Scientist: The target is a bacterial ribose-5-phosphate isomerase: MNLFLGSDHRGFKLKEKLKEWLGQKKIDFVDLGPEKFDPEDDYPDMAQKLALKIVDEKSRGILLCGSGAGMEIAANKVKGIRAAIGFNPQQVRKMVEDDDVNILCLAADYISKFKAFQLTKIFLNSQFINKGKYLRRVEKIKKLEI

The starting design is a 66-residue minibinder: QYHIPEEEVDRTLAMSRQVVGLPQGPLTEVQLDRALDDLPDAGRIPFKDLDHEQALFEAIMRRQAQ

In silico complex, binder last:
């Protein structure tokens, strides 16, 4: 199961630093781009591209942007995606355990690269509680999708 | 894994404050992160690798929290 990465121009530098860290930790990933800084990119295009890969491969993704809100909103328009902005380790752990979040959004304007590394580690090491009220609630979320 | 001497913490924090334009007081996590990214461009502190930079970052943040 692959980890997919994507960013807009505001998250580009943080994504490249995260790739360096992932390589150092020998964590496999696929970078969906951009390969080069593109100040003219539109974040919904990357959010869609990554979201479709996550659905298709039943994997996890990280979207890196400036404020995080736009990426989160756009990704959540894709059926099967539960995207959320991550702020701290316990919050990121809970979003996976409780809500089966499959895309972590990182807001480059508001976190250090070292915070991003920490949140990524927690995201990848956390597992959904696939039973009881948590499963019931995720199924209700899926029914809201059109 | 890096051991960061107190002198290196002091020097790096002082340089980071200079980059930020804040002569005293604590740097935020984001301010310090940005400052550390800019230090190599100024030819000041060569980081051996990302682990070394992270150890410096964490040591400075711990110092400021005391």
């Amino acid at each position: 199961m692959n980890l997919f990465l994507g960013s807009d121009h505001r998250g580009f530098k943080l994504k490249e630093k995260l790739k360096e860290w992932l390589g150092q930790k020998k964590i496999d990933f696929v970078d969906l781009g951009p390969e080069k800084f593109d100040p003219e990119d539109d974040y919904p295009d990357m959010a869609q591209k990554l979201a479709l890969k996550i659905v298709d491969e039943k994997s996890r993704g990280i979207l890196l942007c400036g404020s995080g809100a736009g990426m989160e909103i756009a990704a959540n328009k894709v059926k099967g995606i539960r995207a959320a902005i991550g702020f701290n380790p316990q919050q990121v752990r809970k979003m996976v355990e409780d809500d089966d979040v499959n895309i972590l959004c990182l807001a480059a304007d508001y976190i250090s690269k070292f915070k991003a590394f920490q949140l990524t580690k927690i995201f990848l090491n956390s597992q959904f509680i696939n039973k009881g009220k948590y499963l019931r609630r995720v199924e209700k979320i899926k029914k809201l999708e059109i | 894994q890096y051991h960061i001497p107190e002198e290196e913490v002091d020097r790096t924090l002082a340089m980071s404050r200079q980059v930020v334009g804040l002569p005293q007081g604590p740097l935020t996590e984001v301010q310090l992160d940005r400052a550390l990214d800019d230090l190599p461009d100024a030819g000041r502190i060569p980081f051996k690798d990302l682990d070394h930079e992270q150890a410096l970052f964490e040591a400075i943040m711990r110092r400021q929290a005391q």

Where do they meet?

Colleague: All structures and binding outcomes here are computed rather than measured. The binder's second helix lies along a target loop, Ala108 to Ser112, and reaches the target's Lys13 and Lys113. Its third helix covers a helical surface that includes the target's Glu20, Trp21, Phe114 and Phe117.

Scientist: The first round is Leu50Lys, in the third helix. What happens?

Colleague: It is predicted to impair binding. Leu50 rests against the target's Glu20, Trp21 and Phe117, while the lysine variant has no reliable pose. A charged tip probably suits that largely aromatic patch poorly. The start remains the working design.

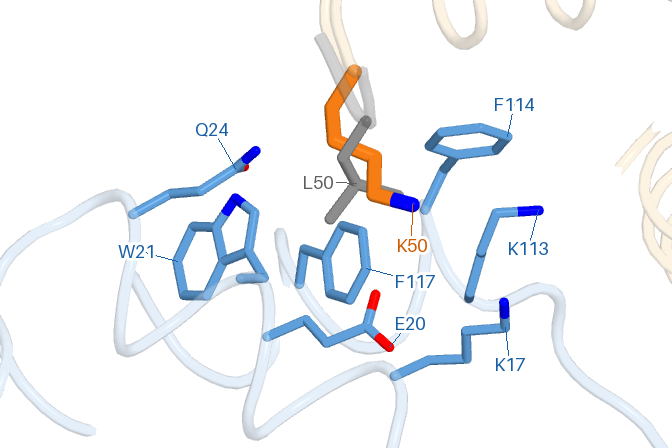
Leu50Lys near the target's Glu20, Trp21 and Phe117, with the old side chain gray, the new one orange and target residues blue. Here and below, any dashes link polar atoms that lie close in one sampled model; only those that persist from model to model count as bonds in the text.

Scientist: And Asp33Glu, in the second helix?

Colleague: Binding is predicted to weaken. Asp33 touches the target's Ser112 and holds Lys113 through both a salt bridge and a hydrogen bond to its backbone. Glutamate keeps the charge, yet the pose becomes uncertain, so its extra carbon may misplace the carboxylate.

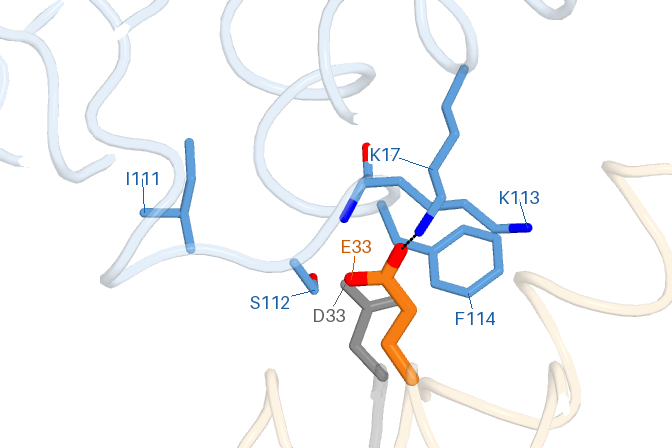
Asp33Glu beside the target's Ser112 and Lys113.

Scientist: What about Asp33Met?

Colleague: That is predicted to impair binding severely, leaving no trustworthy pose. Methionine cannot form aspartate's salt bridge and is a poor partner for the backbone of the target's Lys113.

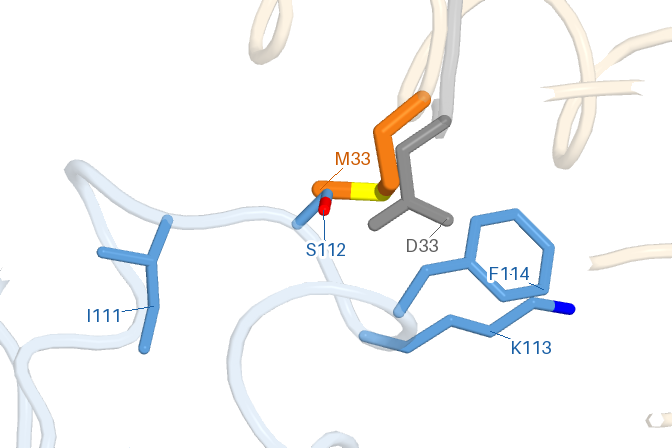
Asp33Met with the target's Ile111, Ser112 and Lys113.

Scientist: How does its neighbour fare with Arg34Leu?

Colleague: Predicted binding drops sharply. Arg34 donates a hydrogen bond to the backbone of the target's Ala108. Leucine's side chain has no donor, which may be why the binder no longer settles clearly.

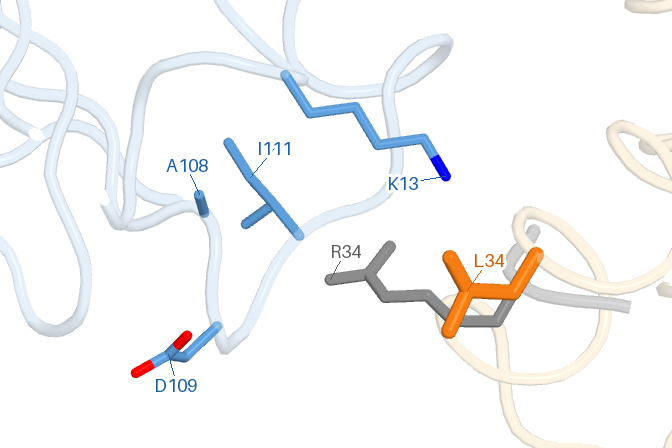
Arg34Leu near the target's Ala108 and Asp109.

Scientist: What does Asp51Asn do in the third helix?

Colleague: It too is predicted to impair binding greatly, with the placement left in doubt. Asp51 only grazes the target's Lys25, so the contacts hardly explain such a loss. Its negative charge may matter near that lysine.

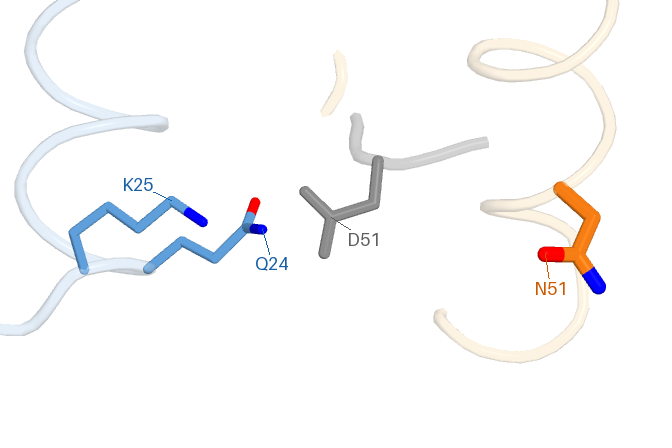
Asp51Asn, laid onto the earlier design's pose, near the target's Gln24 and Lys25.

Scientist: Back at position 33, what of Asp33Trp?

Colleague: The prediction is impaired binding, though less so than with methionine. Tryptophan lacks the carboxylate that holds the target's Lys113, and no dependable pose emerges. Taken together, the replacements suggest this spot needs both aspartate's charge and its short reach.

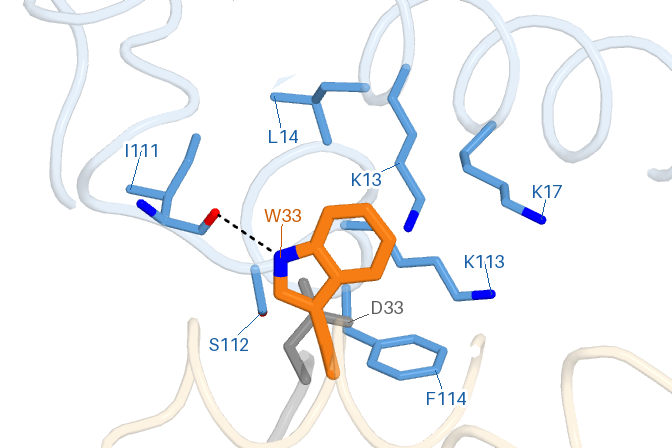
Asp33Trp near the target's Lys17, Ser112 and Lys113.

Scientist: And Gln54Ala, in the third helix?

Colleague: Predicted binding is essentially unchanged. Alanine lies against the target's Phe114 as glutamine does, so the amide seems dispensable. The working design keeps Gln54.

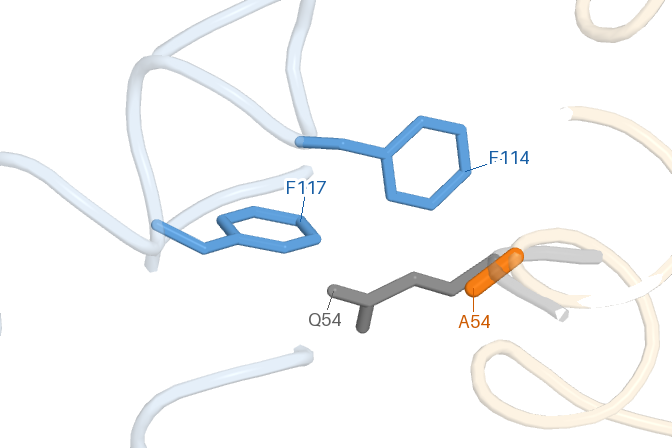
Gln54Ala beside the target's Phe114 and Phe117.

Scientist: Next door, what does Glu53Asp do?

Colleague: It is predicted to impair binding heavily. Glu53 pairs with the target's Lys113 and leans on Phe114, whereas the aspartate variant cannot be placed with confidence. The shorter acid probably falls short. The same lysine thus seems to want a short acid at 33 and a longer one at 53.

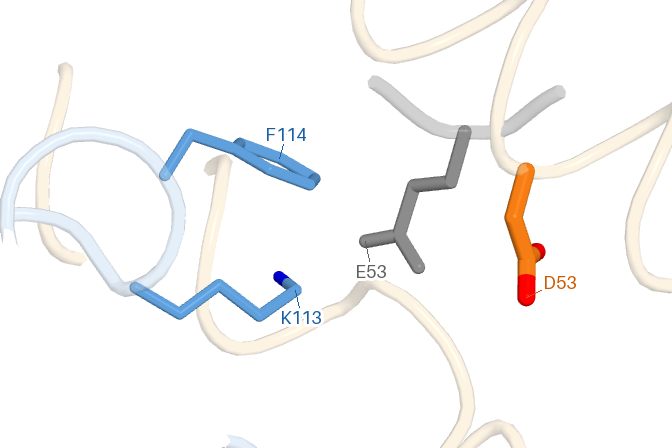
Glu53Asp, laid onto the earlier design's pose, with the target's Lys113 and Phe114.

Scientist: How about Phe57Tyr, a turn further along?

Colleague: A large loss of binding is predicted. Phe57 sits against the target's Ser112 and Phe114. Tyrosine adds only a hydroxyl, but the pose becomes unreliable, perhaps because that group lacks room or a hydrogen-bond partner.

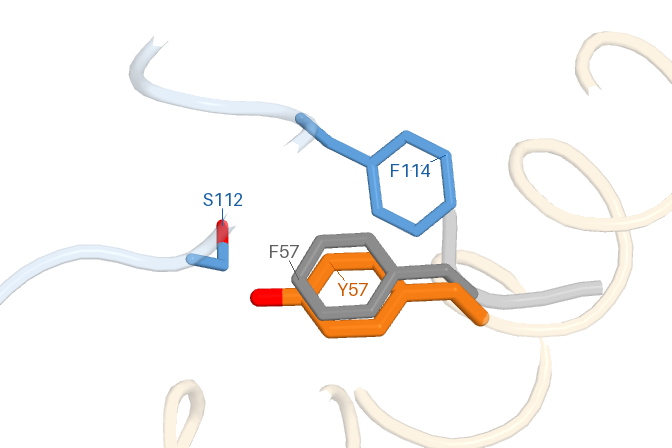
Phe57Tyr beside the target's Ser112 and Phe114.

Scientist: What comes of Leu50Phe?

Colleague: This edit is predicted to improve binding. Phenylalanine keeps leucine's contacts with the target's Glu20, Trp21 and Phe117, and also reaches Lys17, Gln24 and Lys113. A broad, uncharged ring plausibly fills the patch better than leucine or lysine. The working design now carries Phe50.

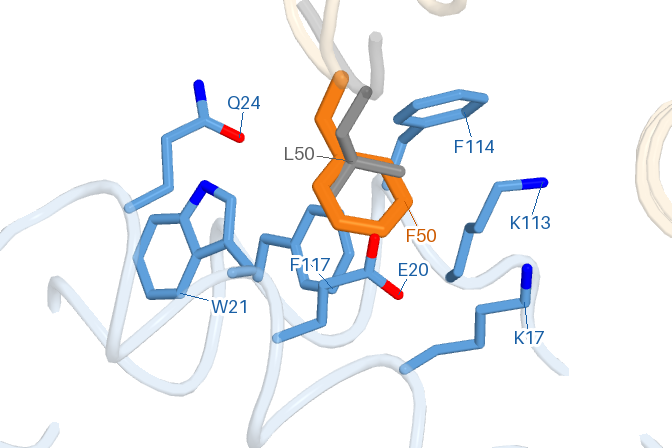
Leu50Phe among the target's Lys17, Glu20, Trp21, Gln24, Lys113 and Phe117.

Scientist: On that design, what about Phe57Ser?

Colleague: It is predicted to impair binding. Phe57 here packs against the target's Phe114, which serine scarcely reaches. The binder's Glu29 gains contact and a hydrogen bond with Ser112, and Phe50 meets Phe114, but Asp51 loses the salt bridge it makes to Lys25 in the working design. With the tyrosine result, this suggests position 57 needs a ring without a polar tip. Phe57 stays.

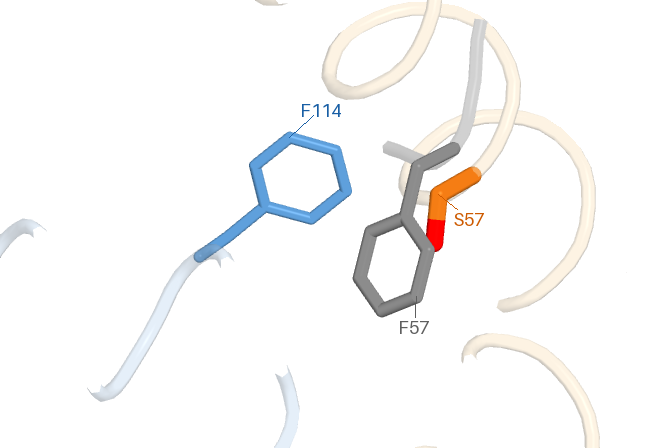
Phe57Ser beside the target's Phe114.

Scientist: And Pro40Lys, in the second helix?

Colleague: Binding is predicted to improve. Proline has no lasting target contact, while lysine forms a salt bridge with the target's Glu20. It also sits near the like-charged Lys17, which the binder's Phe50 stops touching. The new ion pair may outweigh those costs, and removing a proline may help the helix. Lys40 joins the working design.

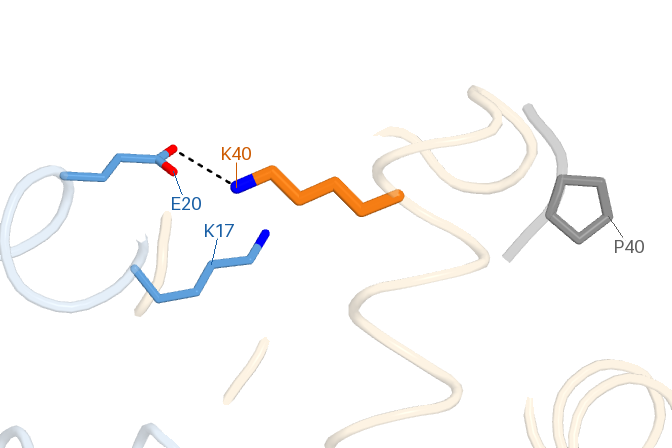
Pro40Lys near the target's Lys17 and Glu20, with the old binder laid onto the new pose.

Scientist: What does Glu7Ala do in the first helix?

Colleague: It makes no real difference to predicted binding. Neither side chain steadily touches the target, and Glu7 is kept.

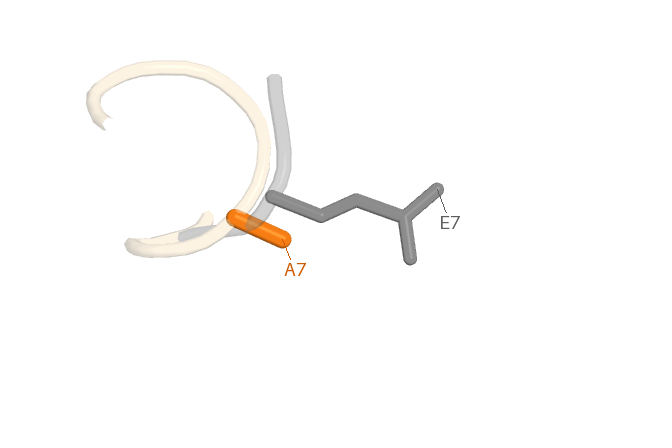
Glu7Ala, with no target residue close enough to draw.

Scientist: How does Asp37Trp turn out, in the second helix?

Colleague: It is predicted to impair binding. In the working design, Asp37 forms salt bridges with the target's Lys17 and Lys113. Tryptophan instead lies against Lys13, Leu14 and Lys17, and that packing apparently cannot repay the lost charge pairing. Asp37 remains.

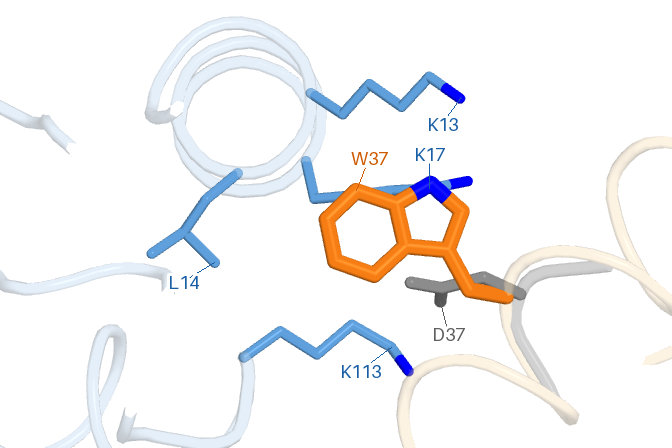
Asp37Trp among the target's Lys13, Leu14, Lys17 and Lys113.

Scientist: And the adjacent Asp38Glu?

Colleague: Predicted binding stays about level. Neither acid makes a persistent target contact. The binder's Glu53 gains packing against the target's Lys113 to no evident benefit, and the edit is not carried forward.

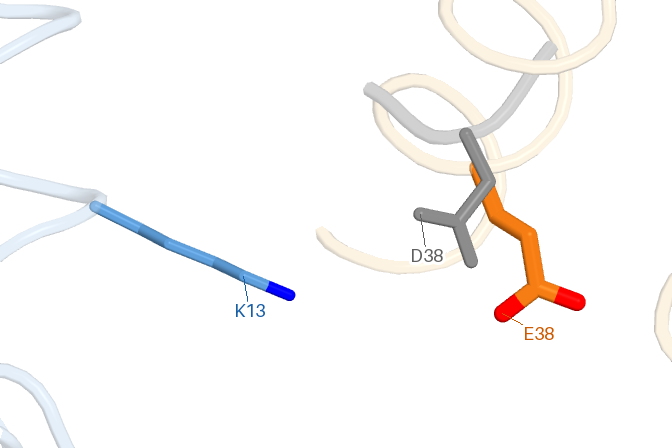
Asp38Glu near the target's Lys13.

Scientist: What about Pro46Lys, in the loop before the third helix?

Colleague: That is predicted to improve binding, so it enters the working design. The contacts don't explain why: neither residue holds on to the target, and the binder's Lys40 even loses its salt bridge to Glu20. An effect on the loop's shape is possible, but only a guess.

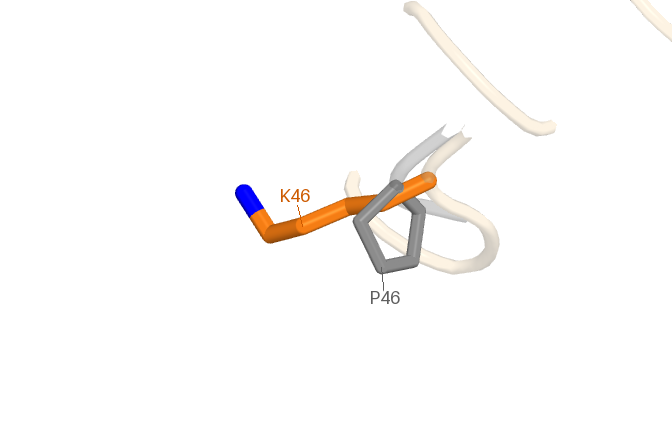
Pro46Lys, with no target residue near enough to show.

Scientist: Which design comes out best overall?

Colleague: The one with Pro40Lys/Pro46Lys/Leu50Phe, which has a confidently modelled interface and is predicted to bind far better than the start: QYHIPEEEVDRTLAMSRQVVGLPQGPLTEVQLDRALDDLKDAGRIKFKDFDHEQALFEAIMRRQAQ

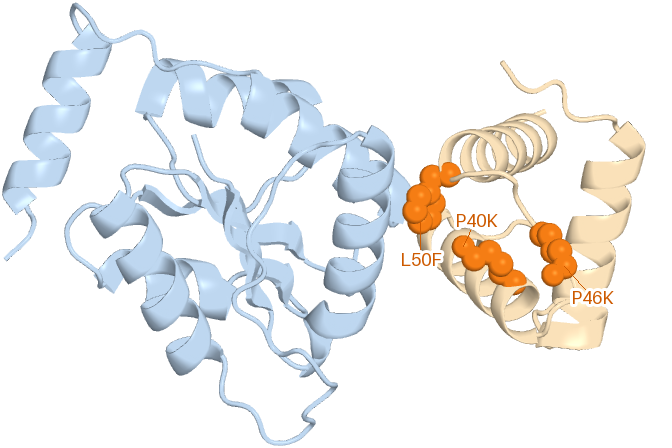
The whole final complex, with the target pale blue, the binder pale orange and the side chains changed by Pro40Lys/Pro46Lys/Leu50Phe as orange spheres.

Scientist: So what does this target want from a binder?

Colleague: The predictions favor well-placed acids facing its lysines. The binder's Asp33, Asp37 and Glu53 surround the target's Lys113, with Asp37 also pairing with Lys17, and Asp51 with Lys25. Along the target's loop, they favor keeping Arg34 as a donor to the Ala108 backbone. Val30 covers Tyr110 and Ile111, though it is untested.

They also favor phenylalanine at binder position 50, against the target's Trp21 and Phe117, and at 57, against Phe114. Lysine is preferred to proline at 40 and 46, for less certain reasons, while 7, 38 and 54 tolerate the edits tried. What they advise against is changing the length of the acids at 33 and 53, removing the charge at 33, 34, 37 or 51, putting lysine at 50, or giving 57 a hydroxyl-bearing side chain.